The surface this binder covers is mostly acidic: aspartates and glutamates line the exposed faces of helices, broken by a serine, a leucine and a short loop. It belongs to an MTH1187 family thiamine-binding protein from a Eubacteriaceae bacterium, and the sequence here may be only one domain of it.

Target sequence: MALVDLTMVGRKKGGGTSVSESVAIIQKVIDDSGLKNTLYPMSTVVEGDVEEIFDLVNDMRKALIDKGYTRIETSIRIQEDN

The binder is an antibody Fv, a heavy-chain variable domain paired with a light-chain one.

Starting design: VH: EVQLVESGGGLVQPGGSLRLSCAASGFSLSDYGIHWVRQAPGKGLEWVAYINTGSDSIYYADSVKGRFTISADTSKNTAYLQMNSLRAEDTAVYYCARELEVNGNRKGALAYWGQGTLVTVSS VL: DIQMTQSPSSLSASVGDRVTITCRASQSNPPRLAWYQQKPGKAPKLLIYSATTLQSGVPSRFSGSRSGTDFTLTISSLQPEDFATYYCQQSKYARNLTFGQGTKVEIK

Modelled complex:
Amino acid sequence: MALVDLTMVGRKKGGGTSVSESVAIIQKVIDDSGLKNTLYPMSTVVEGDVEEIFDLVNDMRKALIDKGYTRIETSIRIQEDN
Amino acid sequence: EVQLVESGGGLVQPGGSLRLSCAASGFSLSDYGIHWVRQAPGKGLEWVAYINTGSDSIYYADSVKGRFTISADTSKNTAYLQMNSLRAEDTAVYYCARELEVNGNRKGALAYWGQGTLVTVSS
Amino acid sequence: DIQMTQSPSSLSASVGDRVTITCRASQSNPPRLAWYQQKPGKAPKLLIYSATTLQSGVPSRFSGSRSGTDFTLTISSLQPEDFATYYCQQSKYARNLTFGQGTKVEIK
């Protein structure tokens, strides 16, 4: 079981500087994952098994790629308790 | 005590319609998702549909998309499966089941099942 | 979508035997694999969730393990009440479920 602090931001070629669209896409993926999560102003905190967290992160990046985002910046901090 | 009771099964002709009910007690449908899972006679388990009213999520197996509609009435704490354009291959025992959630994490497993209701699609 | 290949389709065993049933996922791995027991005329009963976690009230002779895309249910010492059909089940996003084909465990 791990506690994870996530940010992921996408940018589109020619799509301006709005990060709110990419954050909404990301948060939908997190919500749909069924993992316990809380959205904060600077990040989303997620609880889950470490493998589930990495699968989630991969699905988040795929969701942005599918929407045409060409640059994806991700920050992950994991606190794992055994 | 969590309980789920299915009803509405019966004999129906091909092309017909039937509505199944899943009455829930011991929890609120606004807090937990409900699955329908079916089992044809002598066969394995097949997932059919999912609804979670709290997250506004509805999903269907490809085999039933466009023919079946899952819904819920939270005031009656009851989920429904409306089955239209029924085919012989839809003959099965239909179970409703509640998703397992542990510490706010949905585990993708089914801890609570009803007894099932038989749907027979035959001429 | 993830496909689950369950093996064997049936097996015969005696009371006291160690029994092993395997499911293989077609892709590398969501950890949301569950194991169920089903007796004739009854709804399935959850044994294991998250590949290795024993459901409350399930005897400790049942265990789950994972190696890559291979998942195993083990019954350490088979009891008379364990003759049943066993299913693995996997999900993506905790809602789109896929079941294995089942393994019937019969008395030898």

Residues are numbered straight along each chain as shown, not by an antibody scheme. Every structure and every effect on binding described here is computed, not measured at a bench.

So what holds the starting model together? On the target's helices sit Asp31, Asp32, Ser33, Glu51, Glu52, Asp55, Leu56 and Asp59; the loop after Ser33 supplies Gly34, Leu35 and Lys36. The light chain brings positive charge: Arg32 pairs with Glu52, Arg66 with Glu51, Lys92 with Asp59. The heavy chain works the loop through Asn105 and Arg106 of CDR-H3. This design is the first incumbent, and each variant is compared with whichever design holds that place.

Heavy-chain Y59R: keep or toss, binding-wise? Toss; binding is predicted to worsen, and the incumbent stays. Tyr59, in CDR-H2, only grazes the target's Asp32. A positive arginine near an aspartate sounds attractive, yet the model finds no reliable placement for it, so the contacts don't explain the loss.

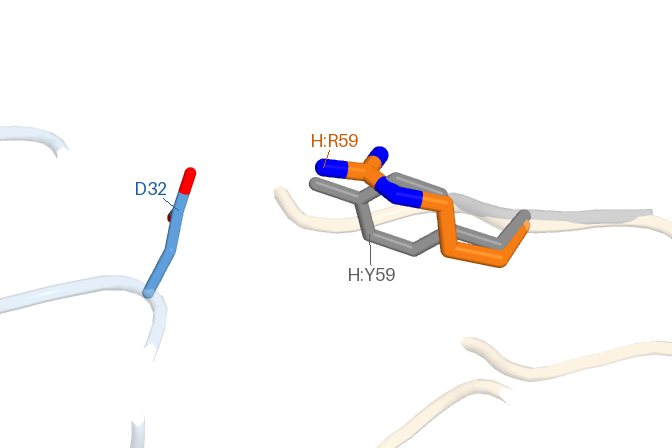
Heavy-chain Y59R laid onto the earlier design's pose, with the old side chain gray, the new one orange and the target's Asp32 blue. In every panel, a dashed line is a polar contact in that particular model; some don't hold up in repeat predictions, and the text doesn't count them.

Assuming the light-chain K92P variant were built, would it beat the incumbent at binding the target? Probably not; it is predicted to fall far short, and the incumbent holds. Lys92, in CDR-L3, forms a salt bridge with the target's Asp59. Proline has no charge to offer that aspartate, which probably accounts for some of the drop, though the variant's own pose is uncertain.

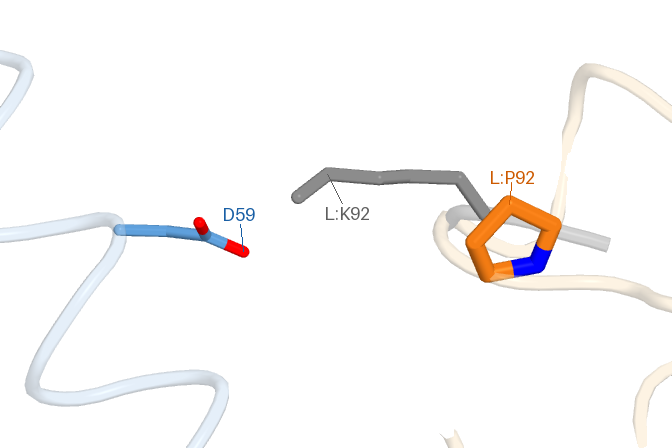
Light-chain K92P laid onto the earlier design's pose, beside the target's Asp59.

Is this a worse binder after light-chain P31S and Y93E together than the incumbent is? Yes, the prediction is that it binds worse, and the incumbent is unchanged. Pro31, in CDR-L1, lightly touches Glu51 and Glu52, while Tyr93, in CDR-L3, rests on Ser33 and Asp59 and hydrogen-bonds to Asp59. Glutamate puts a negative charge where the target is already negative, a likely handicap, but the two mutations can't be separated and neither new side chain is placed with confidence.

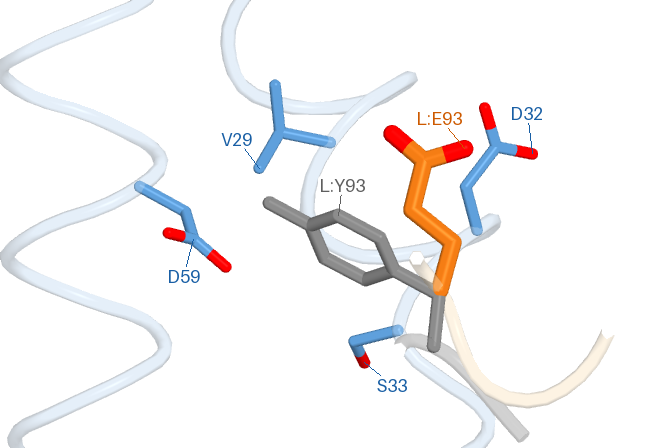
Light-chain Y93E near the target's Val29, Asp32, Ser33 and Asp59.

Is binding to the target preserved in the light-chain R32Y variant? No, it's predicted to be reduced, so the incumbent remains. Arg32, in CDR-L1, does two jobs: its side chain hydrogen-bonds to the backbone of Ser33 and forms a salt bridge with Glu52. Tyrosine can still hydrogen-bond, but it carries no positive charge for Glu52, and that is the probable cost. Its modelled position is not dependable.

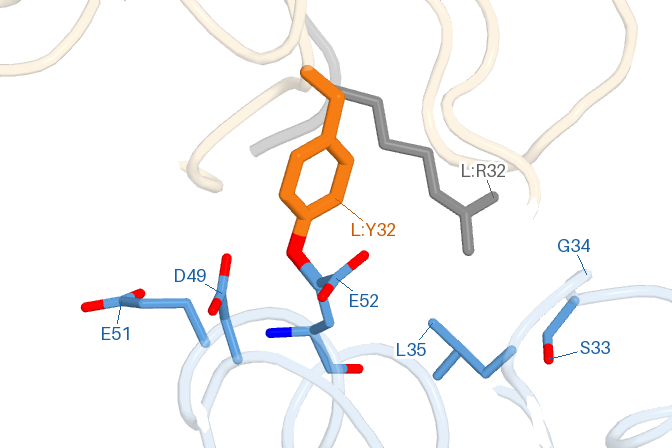
Light-chain R32Y near the target's Ser33, Gly34, Leu35, Asp49, Glu51 and Glu52.

Heavy-chain Y59N with heavy-chain N105V: keep or toss, binding-wise? Toss; binding is expected to worsen, and the incumbent carries on. Tyr59 makes its light touch on Asp32, and the side chain of Asn105, in CDR-H3, hydrogen-bonds to the backbone of Lys36. Valine's side chain can't make a hydrogen bond, which may be part of the trouble. The model leaves both replacements unsettled, and the blame can't be divided.

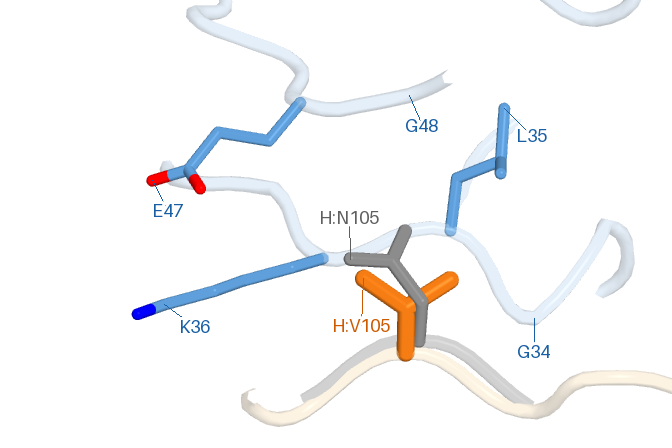
Heavy-chain N105V laid onto the earlier design's pose, near the target's Gly34, Leu35, Lys36, Glu47 and Gly48.

Assuming the variant with light-chain R32Q and A94F were built, would it beat the incumbent at binding the target? Probably not; the prediction puts it far behind, and the incumbent keeps its place. Glutamine is polar but neutral, so the charge that Arg32 offers Glu52 is gone, a plausible share of the loss. Ala94, in CDR-L3, merely brushes Ser33; what phenylalanine does there is unclear, since neither new residue settles in the model.

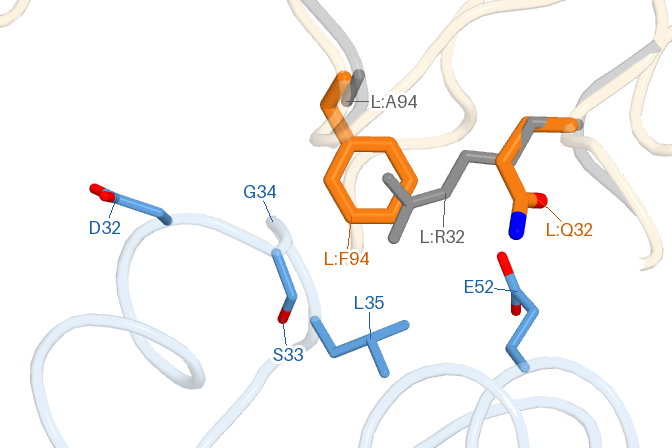
Light-chain R32Q and A94F laid onto the earlier design's pose, near the target's Asp32, Ser33, Gly34, Leu35 and Glu52.

Is this a worse binder after heavy-chain G104N than the incumbent is? Yes, it is predicted to bind worse, and the incumbent stands. Gly104 lies in CDR-H3, lightly touching Gly34, Leu35 and Lys36. Asparagine adds a side chain where there was none, and the spot may have little space for it. The new contacts can't be read with any confidence.

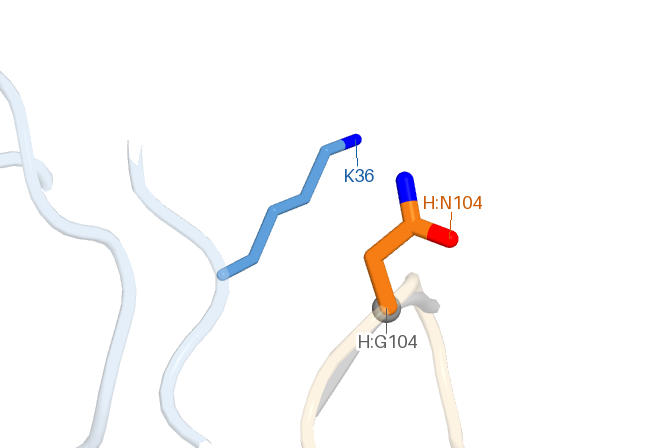
Heavy-chain G104N laid onto the earlier design's pose, beside the target's Lys36.

Is binding to the target preserved in the heavy-chain G104Y variant? No, it's predicted to be greatly reduced, and the incumbent stays put. The same glycine now gives way to a large aromatic side chain. Bulk so close to the loop is a reasonable suspect, though no trustworthy pose exists to confirm a clash.

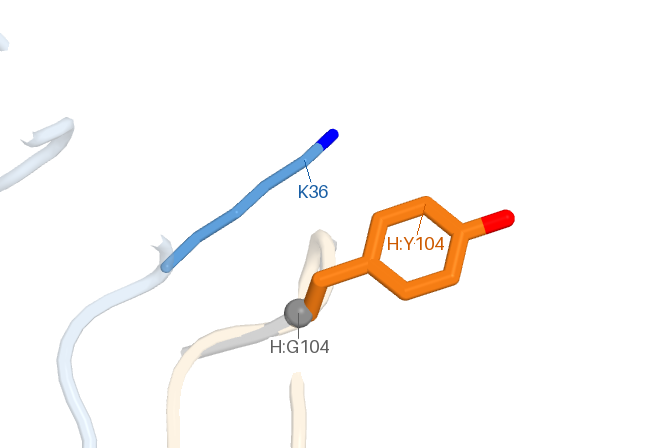
Heavy-chain G104Y laid onto the earlier design's pose, beside the target's Lys36.

Heavy-chain N105Q with light-chain A94R: keep or toss, binding-wise? Toss; the model expects weaker binding, and the incumbent is kept. Glutamine carries the same amide group as asparagine on a longer side chain, so lost chemistry is not an obvious culprit. Arginine at 94 replaces a tiny residue with a long, charged one beside Ser33. With neither placed reliably, the contacts leave the result unexplained.

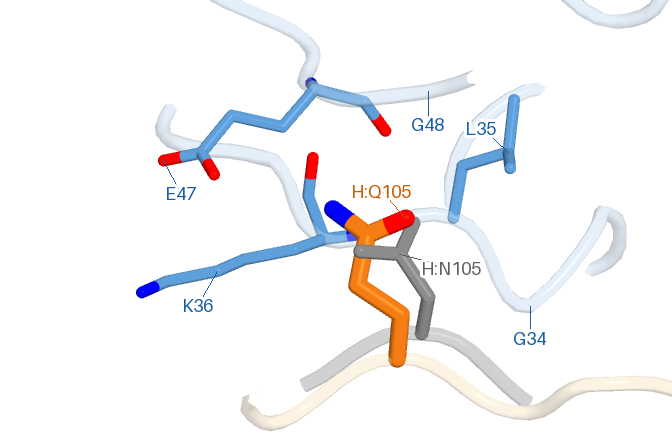
Heavy-chain N105Q laid onto the earlier design's pose, near the target's Gly34, Leu35, Lys36, Glu47 and Gly48.

Assuming the variant with heavy-chain G104N and N105R were built, would it beat the incumbent at binding the target? Probably not; it is predicted to fall short, leaving the incumbent alone. Arg105 would bring a positive charge near Lys36, which is also positive, and repulsion may contribute. But G104N comes along too, and the pose is too uncertain to apportion the loss.

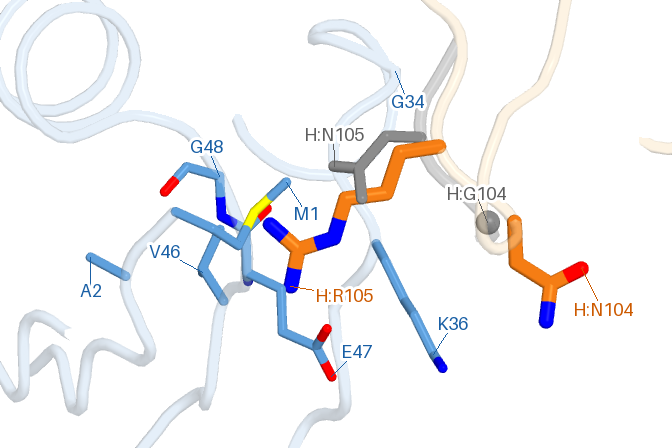
Heavy-chain G104N and N105R laid onto the earlier design's pose, near the target's Met1, Ala2, Gly34, Lys36, Val46, Glu47 and Gly48.

Is this a worse binder after light-chain Y93F than the incumbent is? No, it is predicted to bind better, and it becomes the new incumbent. Tyr93 gives up its hydrogen bond to Asp59 along with its hydroxyl. Phe93 instead packs against Ser33, Asp55 and Leu56, and heavy-chain Asn105 now packs on Lys36. A fully nonpolar ring probably suits Leu56 better.

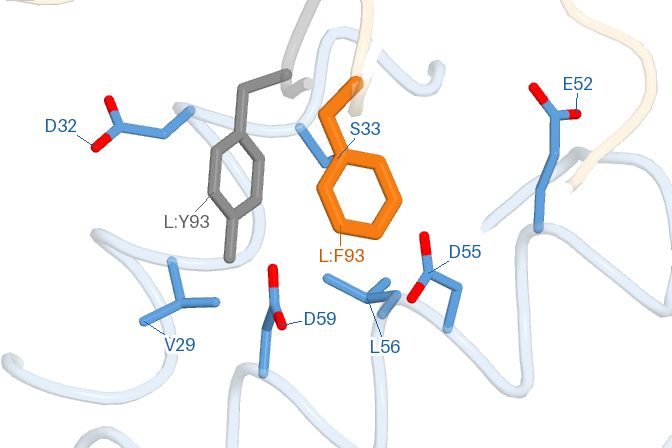
Light-chain Y93F near the target's Val29, Asp32, Ser33, Glu52, Asp55, Leu56 and Asp59.

Is binding to the target preserved in the light-chain A94L variant? Preserved and, by prediction, improved, so this variant takes over as incumbent, carrying Phe93 with it. Where Ala94 only skims Ser33, Leu94 packs on Ser33 and Gly34, and neighboring Phe93 also reaches Leu35. The likely reason is size: leucine offers more nonpolar surface than alanine.

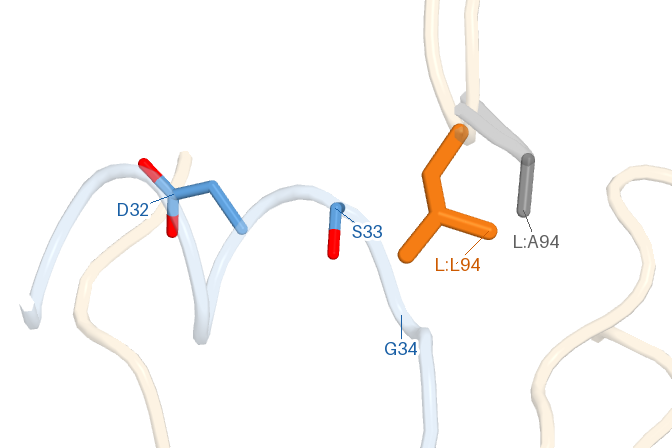
Light-chain A94L near the target's Asp32, Ser33 and Gly34.

Light-chain P30D: keep or toss, binding-wise? Toss; binding is predicted to worsen, and the Phe93–Leu94 design remains the incumbent. Pro30, in CDR-L1, packs on Glu52 and Asp55. Asp30 sets a negative charge close to those two negative residues, so repulsion is the probable cause. Heavy-chain Arg106 gains a hydrogen bond to the backbone of Asp31, evidently not enough to compensate.

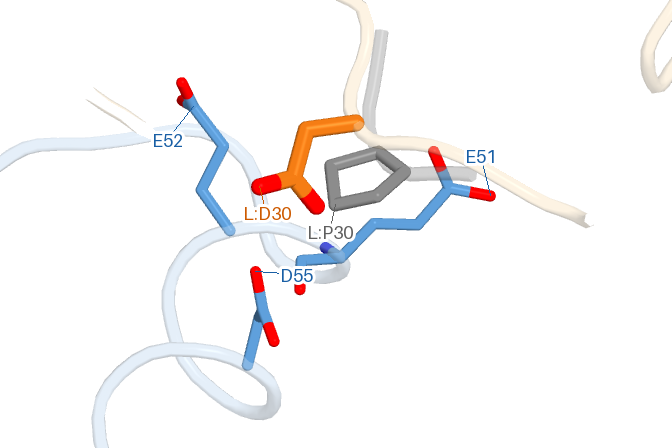
Light-chain P30D near the target's Glu51, Glu52 and Asp55.

Assuming the variant with heavy-chain G104W and light-chain P30K were built, would it beat the incumbent at binding the target? Probably not; it is predicted to land far below, and the incumbent survives. Lysine's charge ought to suit Glu52 and Asp55, but tryptophan replaces Gly104 with far more bulk, which may be what hurts. Without a confident pose or a variant that separates them, Lys30 itself goes unjudged.

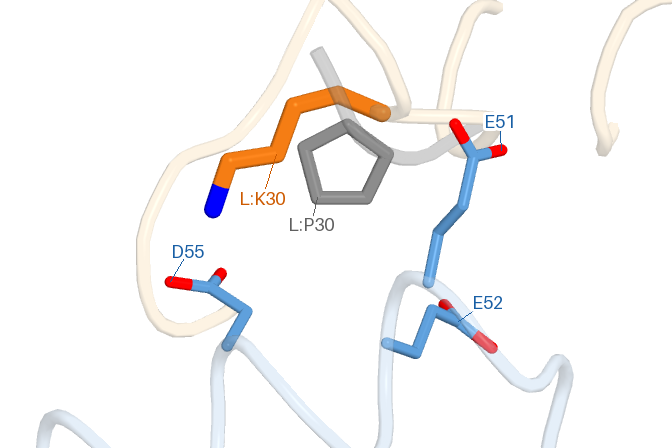
Light-chain P30K laid onto the earlier design's pose, near the target's Glu51, Glu52 and Asp55.

Is this a worse binder after heavy-chain N105Q and light-chain F93Y than the incumbent is? Yes, much worse by prediction, and the incumbent is untouched. Gln105 looks busy: it packs on Leu35 and Lys36 and hydrogen-bonds to the backbones of Lys36 and Glu47. Tyr93 regains its hydrogen bond to Asp59 but gives up Leu35, Asp55 and Leu56. Meanwhile Leu94 loses its packing on Ser33, and Arg95 its salt bridge with Asp59. The lost nonpolar packing probably matters, though the pair can't be untangled.

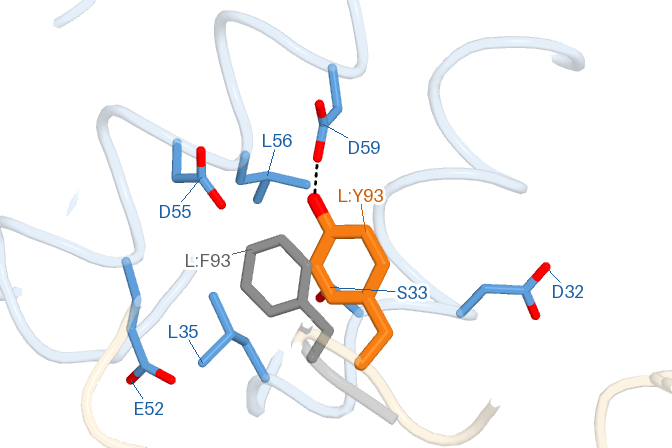
Light-chain F93Y near the target's Asp32, Ser33, Leu35, Glu52, Asp55, Leu56 and Asp59.

Is binding to the target preserved in the variant with heavy-chain G54K and N105H? Preserved and, the model predicts, improved, so both mutations go forward in a new incumbent. Residue 54, in CDR-H2, has no steady target contact as glycine or as lysine. His105 keeps the hydrogen bond to the backbone of Lys36 and packs on Lys36 and Glu47. Around them, Asn52 and Ser55 gain hydrogen bonds to Asp32, and Tyr59 packs there. Ser55's backbone bond to Lys28, Arg66's salt bridge with Glu51 and Phe93's packing on Leu35 disappear. Histidine's contacts make it the likelier contributor, but no variant isolates it.

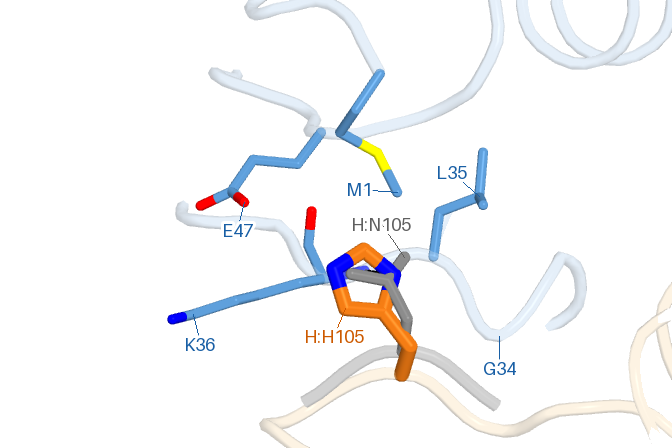
Heavy-chain N105H near the target's Met1, Gly34, Leu35, Lys36 and Glu47.

Heavy-chain S55T with heavy-chain R106Q: keep or toss, binding-wise? Toss; binding is predicted to worsen, and the incumbent stays. Thr55 keeps the hydrogen bond to Asp32 and adds packing on Asp31. Gln106 keeps its backbone pairing with Gly34 but loses the side chain's hydrogen bond to the backbone of Asp31. Tyr59 and Leu94 also lose their packing on Asp32. Losing arginine's positive charge in this acidic area may be the larger cost, but the mutations arrive together.

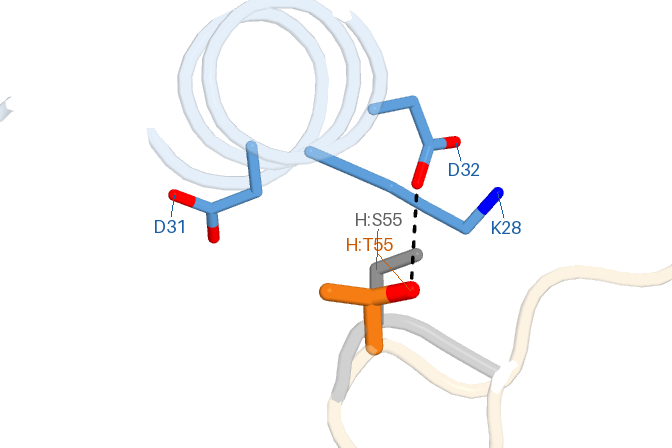
Heavy-chain S55T near the target's Lys28, Asp31 and Asp32.

Assuming the light-chain K92H variant were built, would it beat the incumbent at binding the target? Probably not; it is predicted to fall short, and the incumbent keeps its lysine. His92 still hydrogen-bonds to Asp59 and packs on it, but the salt bridge is gone. Lysine's dependable positive charge is probably the better match for an aspartate. Arg66 recovers its salt bridge with Glu51, without rescuing the variant.

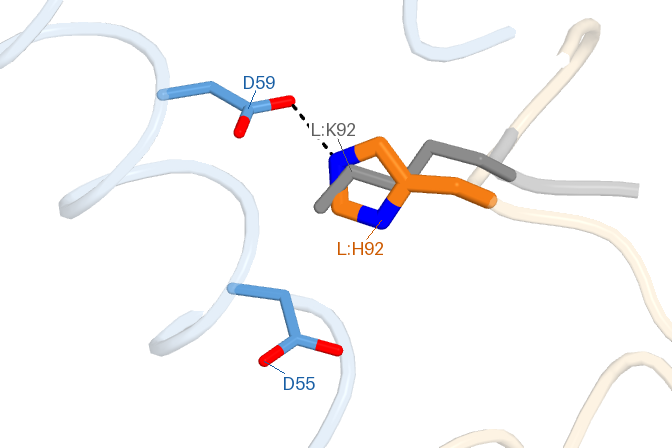
Light-chain K92H near the target's Asp55 and Asp59.

The overall best is therefore the incumbent carrying light-chain Y93F and A94L with heavy-chain G54K and N105H, predicted to bind far better than the starting design.

Final design: VH: EVQLVESGGGLVQPGGSLRLSCAASGFSLSDYGIHWVRQAPGKGLEWVAYINTKSDSIYYADSVKGRFTISADTSKNTAYLQMNSLRAEDTAVYYCARELEVNGHRKGALAYWGQGTLVTVSS VL: DIQMTQSPSSLSASVGDRVTITCRASQSNPPRLAWYQQKPGKAPKLLIYSATTLQSGVPSRFSGSRSGTDFTLTISSLQPEDFATYYCQQSKFLRNLTFGQGTKVEIK

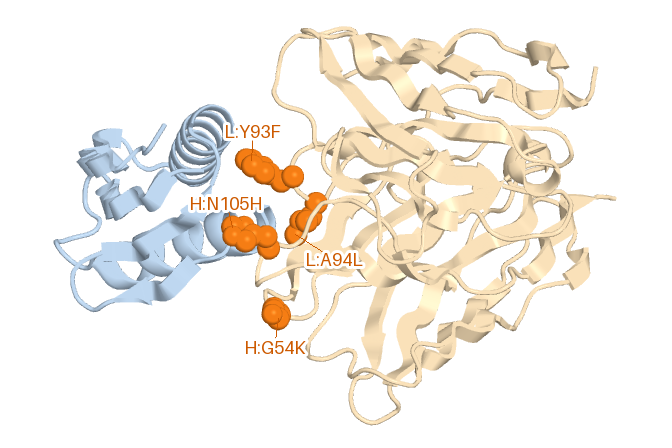
The whole final complex, target pale blue and binder pale orange, with the side chains that differ from the start as orange spheres.

What, then, does this target want from a binder? The predictions favor positive charge toward its acidic helices: light-chain Lys92 for Asp59, where proline and histidine both do worse, and light-chain Arg32 for Glu52, where tyrosine does worse alone and glutamine does worse in a pair. They favor nonpolar side chains between those charges, with Phe93 and Leu94 each supported by a variant of its own. Light-chain Pro30 is best not made negative; lysine there remains an open question. In CDR-H3, Gly104 should stay small, since asparagine and tyrosine each hurt alone, and His105 looks promising beside Lys36 and Glu47, though its gain is shared with G54K. Arg106 and Ser55 seem worth keeping, on the evidence of one paired variant. In CDR-H2, Tyr59 is better than arginine, and in the final model it joins Asn52, Ser55 and Ser57 in hydrogen-bonding to Asp32. What to avoid is added negative charge near the acidic helices, bulk at Gly104, and trust in any single contact: a new hydrogen bond or salt bridge appears in several variants that are still predicted to bind worse.